A nanobody against a Pseudomonas phage ABA sandwich domain-containing protein

The binder covered a surface made mostly of beta strands on the target, a phage ABA sandwich domain-containing protein from Pseudomonas. All structures and binding effects here came from computation, not measurement.

Target sequence: MDDREMLYLAAEAAGLRCNGHYPDKNGYVCLSSHTFSSGYFSPLDFNTGHALILQARLGISIDMNVVTERGFQTGWVQAYHDDGRACEDVTGGRAESAICRAIVRAAAAIREARP

Starting nanobody, numbered sequentially rather than by an antibody scheme: EVQLVESGGGLVQPGGSLRLSCAASGYTVSTNNNGWYRQAPGKGREFVAAIFSGGDTLYADSVKGRFTISRDNSKNTVYLQMNSLRAEDTAVYYCAALIKDDGPKTYWGQGTQVTVSS

The two are predicted to dock like this:
Amino acid sequence: MDDREMLYLAAEAAGLRCNGHYPDKNGYVCLSSHTFSSGYFSPLDFNTGHALILQARLGISIDMNVVTERGFQTGWVQAYHDDGRACEDVTGGRAESAICRAIVRAAAAIREARP
Amino acid sequence: EVQLVESGGGLVQPGGSLRLSCAASGYTVSTNNNGWYRQAPGKGREFVAAIFSGGDTLYADSVKGRFTISRDNSKNTVYLQMNSLRAEDTAVYYCAALIKDDGPKTYWGQGTQVTVSS
């Protein structure tokens, strides 16, 4: 599953209407301002806060074991729900990206579990 | 009281294998999240592997395909099978646990030394 499909499924899980016309790998589709002030859905970018919207709408729980030493982070994040879950290791020394990706992957899994 | 006791470290040649054990007490391994971290001389700790309450596993890219995390629920023990060892795997290895409903506290073992050298 590539990032475009993952993001589309995550948006669908949360009841977001994706335009689908011009996705990129980090963000997807201008949703003509129904939910987001910018008019697009970019949950993998931790600066947008869009992953938290997914988490809140879907009731996704987070467990994590993140160790910080001298500003460098390592460990893991698990996002989970009865109908979907995902695990990410912390790469690049910052947990925020792993958290966002785990939430998005869990949301996509929730959508795939629907009939 | 939660305790984690690592064992199985030692000196091994490159390409060799070791199996680390983490004997846990004060909680149930199978219903919680357990993992391994390591710390090489002069470096910070880094994540190695985790086994989650549901049985899923996760590995750092540097060890994927060479290391296997597992558990034996009857012994309340977590294992790390390390194959194809390299000099860069030399480190103190720590068992870690995150226990449900016990807050955000990570529990650590004392560490066991693994040395990979000719």
């Amino acid at each position: 599953m590539d990032d475009r499909e993952m993001l589309y499924l995550a948006a669908e899980a949360a009841g977001l209407r994706c335009n689908g016309h011009y996705p990129d790998k980090n963000g997807y589709v201008c949703l003509s301002s129904h939910t987001f002030s910018s008019g697009y859905f970019s949950p993998l970018d931790f600066n947008t806060g869009h992953a938290l919207i997914l988490q809140a709408r879907l009731g996704i729980s987070i467990d994590m074991n993140v160790v910080t030493e001298r500003g460098f982070q390592t460990g893991w994040v698990q996002a989970y729900h009865d109908d979907g879950r995902a695990c990410e290791d912390v790469t690049g020394g910052r947990a925020e990206s792993a958290i966002c990706r785990a939430i998005v992957r869990a949301a996509a899994a929730i959508r795939e579990a629907r009939p | 009281e939660v305790q984690l006791v690592e064992s199985g470290g030692g000196l091994v040649q490159p390409g060799g294998s070791l199996r680390l054990s983490c004997a846990a007490s004060g909680y149930t391994v199978s219903t919680n999240n357990n993992g391994w971290y390591r710390q090489a001389p002069g470096k910070g700790r880094e994540f190695v592997a985790a086994i989650f309450s549901g049985g899923d596993t996760l590995y750092a890219d540097s060890v994927k395909g060479r290391f296997t995390i597992s558990r034996d629920n009857s012994k309340n023990t977590v294992y790390l099978q390390m194959n194809s060892l390299r000099a860069e795997d030399t480190a103190v290895y720590y068992c870690a646990a995150l226990i449900k409903d016990d807050g955000p506290k990570t529990y650590w073992g004392q560490g066991t030394q693994v040395t990979v050298s000719s």

Initially, binder N33, F47, A50, F52, L58 and L98 gathered around target W76. Binder Y37 hydrogen-bonded to target N65, while binder R45 and D56 formed salt bridges with target E69 and R85, respectively. Each candidate was built on the baseline, the best design so far, and compared with it.

Candidate 1. L to P at position 58, in CDR2, was predicted to weaken binding greatly. The leucine had rested against target W76, C87, E88 and D89; with proline, no reliable pose emerged. Proline lacks a backbone NH and may have distorted this segment.

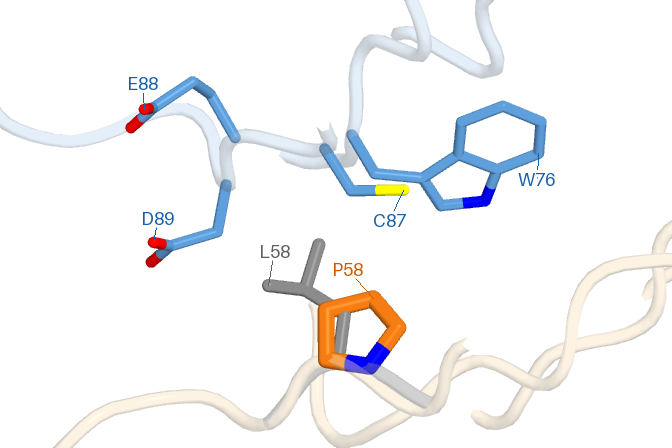
L to P at 58, overlaid on the earlier pose near target W76, C87, E88 and D89, with the old side chain gray, the new orange and target residues blue. In every panel, a dashed line is a polar contact in that particular model; a bond that most other predictions lack is treated as absent in the text.

Candidate 2. F to Y at position 52, in CDR2, ranked far worse. The phenylalanine had lain against target W76, Q78 and C87, and the variant could not be placed confidently. Tyrosine adds only a hydroxyl, suggesting little tolerance for extra size or polarity.

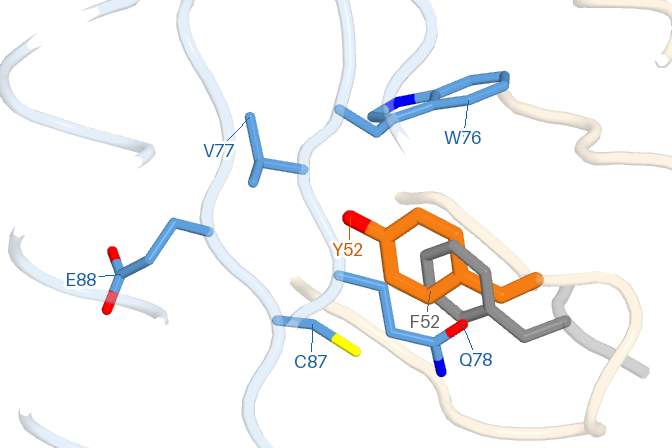
F to Y at 52, beside target W76, Q78 and C87.

Candidate 3. N to D at position 33, F to W at 52 and L to Y at 58 were expected to reduce affinity sharply. All three original residues had touched target W76. Added charge or bulk there could explain the uncertain pose, but their effects were inseparable.

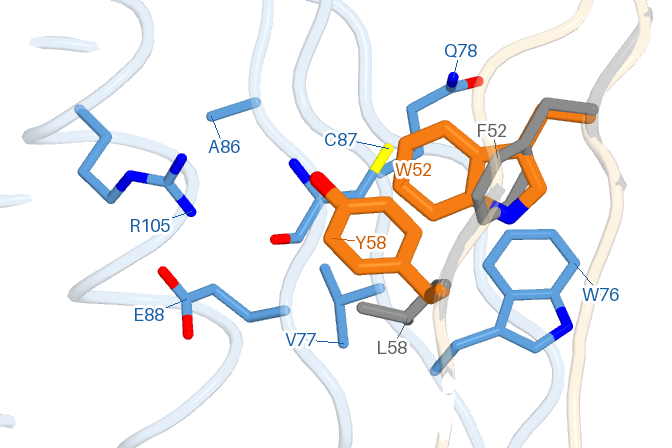
F to W at 52 and L to Y at 58, overlaid on the earlier pose near target W76, Q78 and C87.

Candidate 4. With F to S at position 52, the nanobody was expected to be a much weaker binder. No dependable pose remained. Small, polar serine presumably could not replace the ring's packing against target W76, Q78 and C87.

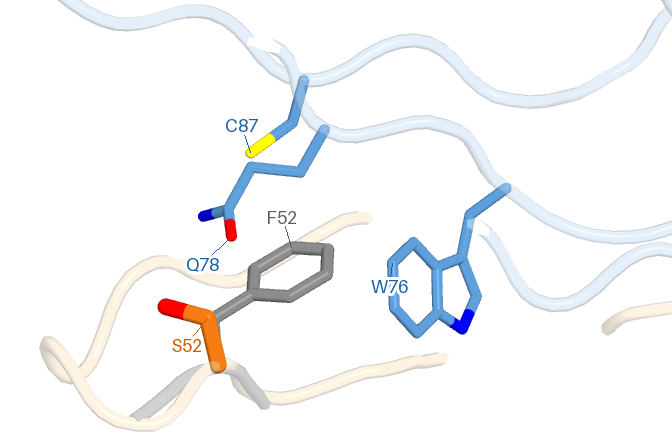
F to S at 52, overlaid on the earlier pose near target W76, Q78 and C87.

Candidate 5. L to N at position 58 ranked far worse and left the binding geometry unresolved. Asparagine is about leucine's size but polar, so the original contact with target W76 and C87 through D89 probably relied on a nonpolar side chain.

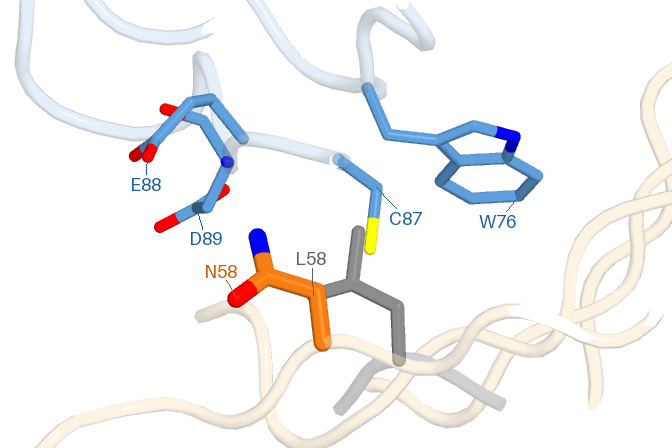
L to N at 58, beside target W76, C87, E88 and D89.

Candidate 6. D to G at position 56, in CDR2, was predicted to weaken binding, though less severely. Glycine removed the carboxylate that had paired with target R85, and the pose became uncertain. That salt bridge likely helped anchor the loop.

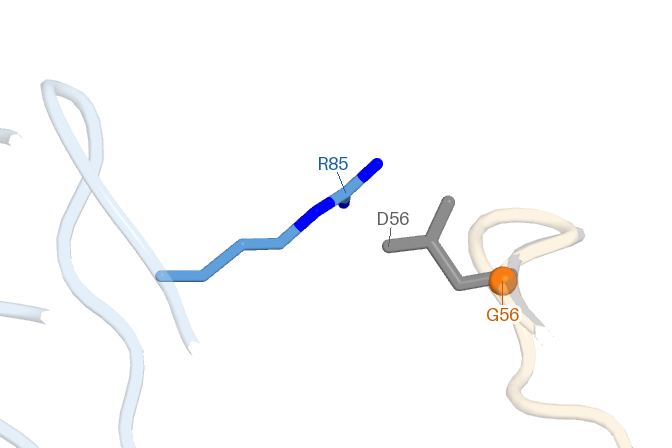
D to G at 56, overlaid on the earlier pose near target R85.

Candidate 7. Three CDR2 replacements, A to L at position 50, G to S at 54 and Y to I at 59, ranked far worse, with no trustworthy pose. The alanine had sat against target W76, whereas the others only grazed target R85 and D89. Crowding by leucine was plausible but not tested alone.

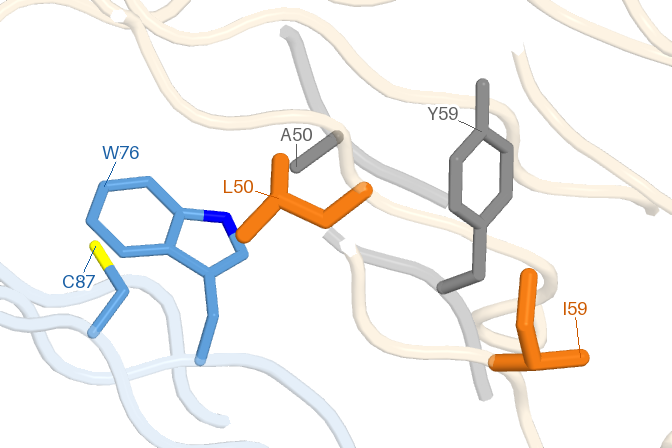
A to L at 50 and Y to I at 59, with target W76 and C87.

Candidate 8. S to R at position 53, in CDR2, was predicted to strengthen binding greatly. Serine had made no lasting contact; the long, positive arginine formed a salt bridge with target D63. Binder L98 and K100 also reached D63, and binder R45 met target V67, apparently outweighing the loss of binder F47's packing on target T74 and binder T106's hydrogen bond to target N65. This became the baseline.

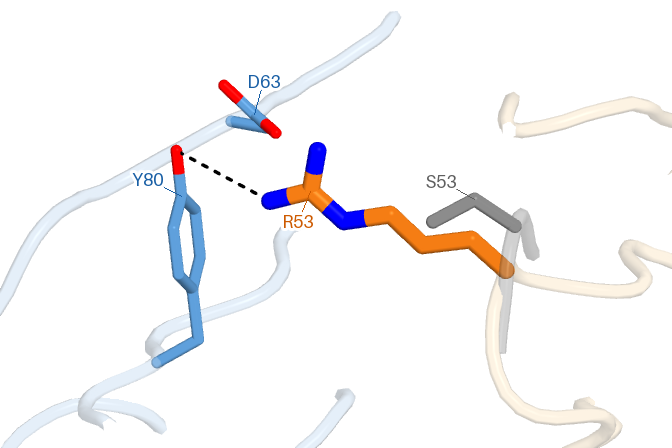
S to R at 53, with target D63 and Y80.

Candidate 9. N to Y at position 33, F to M at 52 and D to W at 56 were expected to give a much weaker binder. The originals had supplied packing on target W76 and the salt bridge to target R85. No convincing pose survived, and no single replacement could be blamed.

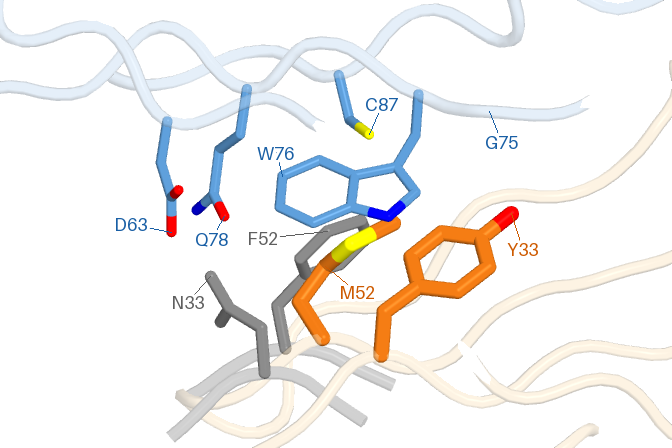
F to M at 52 and N to Y at 33, near target D63, W76, Q78 and C87.

Candidate 10. R to P at position 53, L to V at 58 and L to I at 98 ranked worse. Valine kept leucine's contacts and touched target W76, but proline lost the salt bridge to target D63, and isoleucine, in CDR3, left target D63 and W76 for N65. Binder K100 also withdrew from D63. Reduced engagement of that aspartate may have mattered, despite its new hydrogen bond with binder N33.

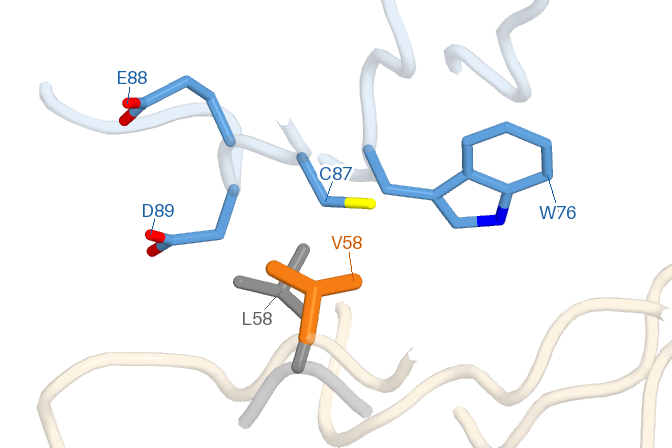
L to V at 58, beside target W76, C87, E88 and D89.

Candidate 11. G to I at position 103, in CDR3, was predicted to leave binding about unchanged. Neither residue held on to the target, and binder R45 lost contact with target V67 at no evident cost. The baseline kept glycine.

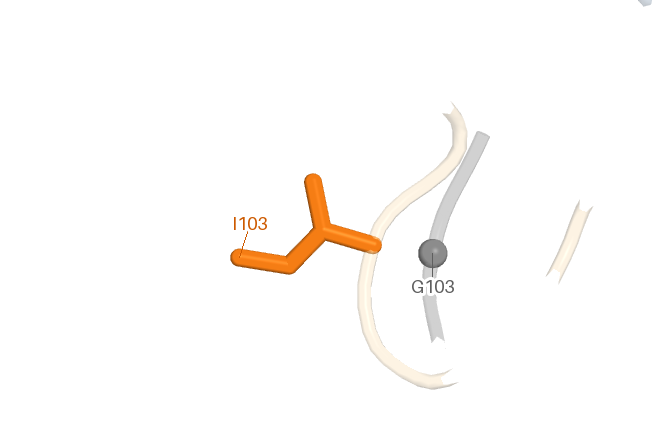
G to I at 103, with no target residue near enough to draw.

Candidate 12. K to R at position 105, in CDR3, was expected to reduce affinity markedly. Neither side chain made a steady contact, yet binder L98 and K100 lost their packing on target D63, while binder T106 regained its bond to target N65. The loop may have shifted, though the contacts did not reveal why.

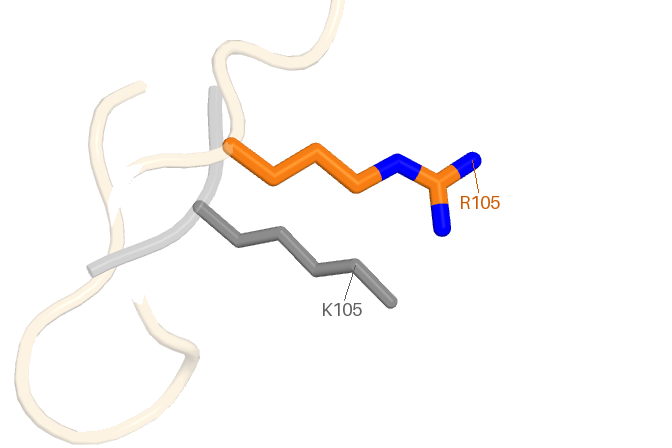
K to R at 105, with the old binder overlaid on the new pose and no target residue near enough to draw.

Candidate 13. N to Y at position 32, N to H at 34 and G to F at 54 were together expected to enhance affinity. The two CDR1 positions stayed clear of the target. Where glycine had only brushed target R85, phenylalanine lay against Q78, Y80 and R85, and binder N33 gained a hydrogen bond to target Q78. The added ring was the likeliest contributor, though never isolated. All three replacements entered the baseline.

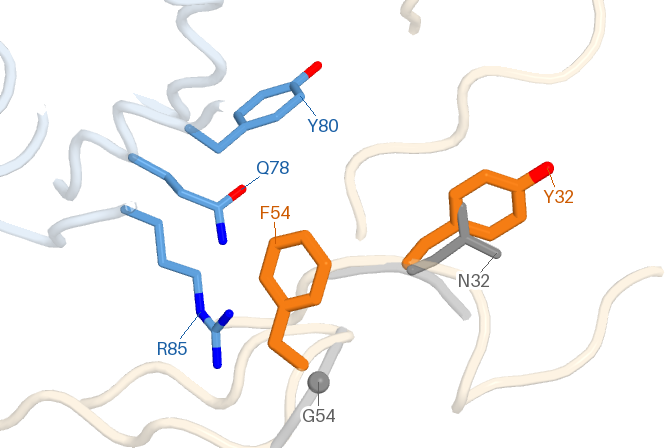
G to F at 54 and N to Y at 32, with target Q78, Y80 and R85.

Candidate 14. N to T at position 33, F to I at 54 and D to N at 56 ranked far worse. Threonine hydrogen-bonded to target W76 instead of Q78, isoleucine kept only target Q78 of the ring's three partners, and asparagine traded the salt bridge for a hydrogen bond to Q78. Both CDR2 links to target R85 were gone, a plausible cause.

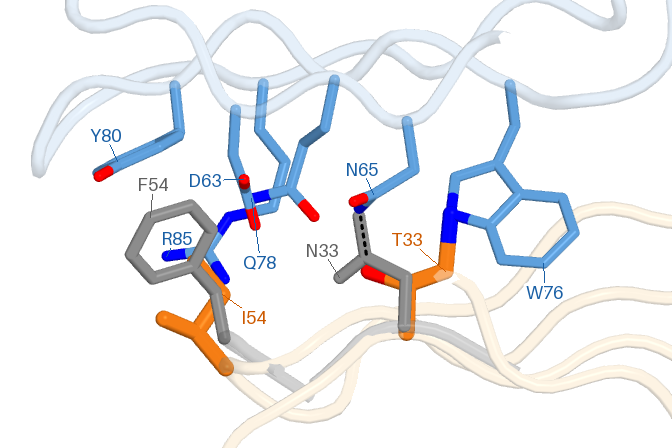
F to I at 54 and N to T at 33, with the old binder overlaid on the new pose, near target W76, Q78, Y80 and R85.

Candidate 15. F to Y at position 52, Y to F at 59 and L to F at 98 were predicted to weaken binding severely. The pose was unreliable. The leucine had touched target D63 and W76, and Y59 had only skimmed target D89, but tyrosine at 52 had already proved costly alone and might suffice as an explanation.

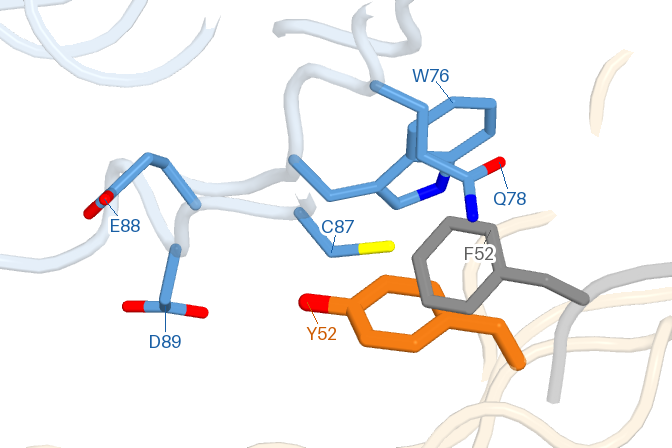
F to Y at 52, near target W76, Q78 and C87.

Candidate 16. L to F at position 58 was expected to make a much weaker binder. The ring kept target C87, E88 and D89 and added W76. However, binder N33 switched its hydrogen bond from target Q78 to D63, and binder L98 and K100 lost their packing on D63. The extra bulk apparently unsettled the wider fit.

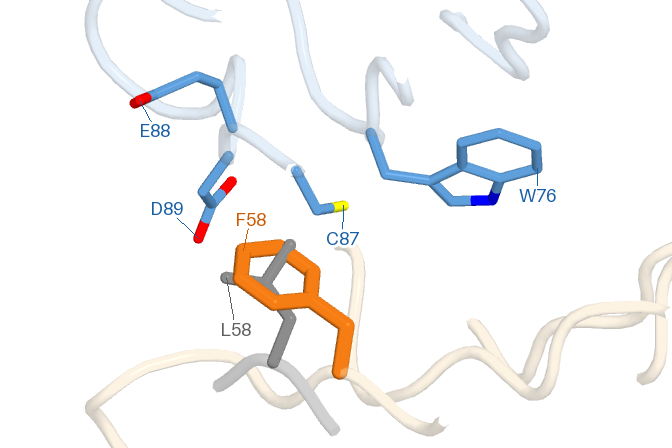
L to F at 58, beside target W76, C87, E88 and D89.

Candidate 17. F to W at position 52, F to L at 54 and L to I at 98 ranked far worse, without a credible pose. The originals had together covered target D63, W76, Q78, Y80, R85 and C87. All remained hydrophobic, so shape probably mattered, though individual effects were unknown.

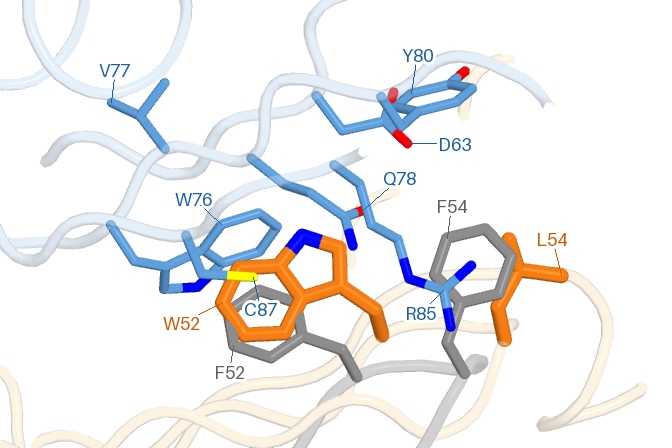
F to W at 52 and F to L at 54, near target W76, Q78, Y80 and R85.

Candidate 18. N to D at position 33, Y to R at 59 and K to W at 100 were expected to reduce affinity greatly. Aspartate lost the bond to target Q78 and brought negative charge near target D63. Tryptophan gave up lysine's salt bridge to D63 and hydrogen bond to target Y80, while arginine made no stable contact. Repulsion and lost charge pairing probably combined.

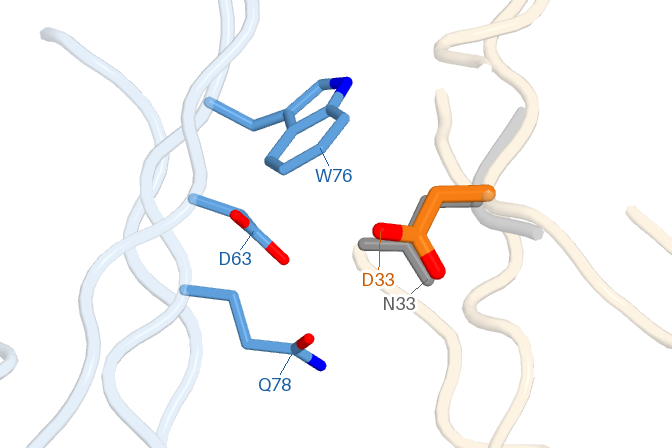
N to D at 33, near target D63, W76 and Q78.

Candidate 13 was the best overall, with a confidently modelled interface, and ranked far better than the start. It carried Y32, H34, R53 and F54.

Final sequence: EVQLVESGGGLVQPGGSLRLSCAASGYTVSTYNHGWYRQAPGKGREFVAAIFRFGDTLYADSVKGRFTISRDNSKNTVYLQMNSLRAEDTAVYYCAALIKDDGPKTYWGQGTQVTVSS

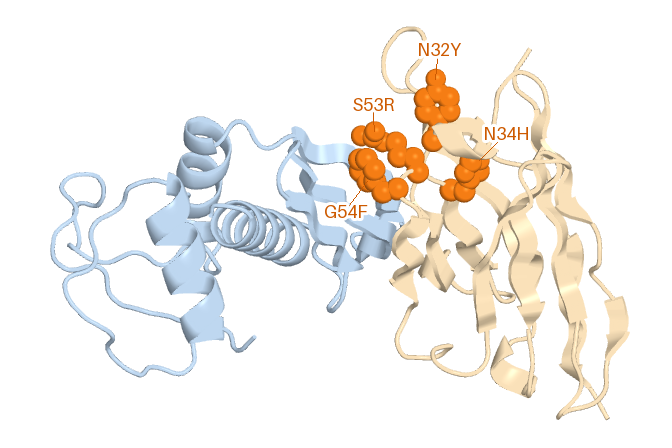
The final complex, with the target pale blue, the binder pale orange and side chains differing from the start as orange spheres.

The predictions favored close, largely nonpolar packing around target W76 and C87, from binder F47, A50, F52, L58 and L98. Every candidate altering position 52 or 58 ranked worse. Binder Y37, R45 and W108 supplied framework contacts with target N65, E69 and V67, respectively, but were never varied.

Around that core, the predictions favored an aromatic ring at binder 54 against target Q78, Y80 and R85, an acid at 56 to pair with R85, and a neutral amide at 33. Positive charge suited the region of target D63: arginine at binder 53 brought the largest gain, although in the final model the steady salt bridge came from binder K100. The changes to avoid, by these predictions, were extra bulk or polarity at 52 and 58, shrinking 52, negative charge near target D63, and arginine at binder 105, whose effect appeared indirect.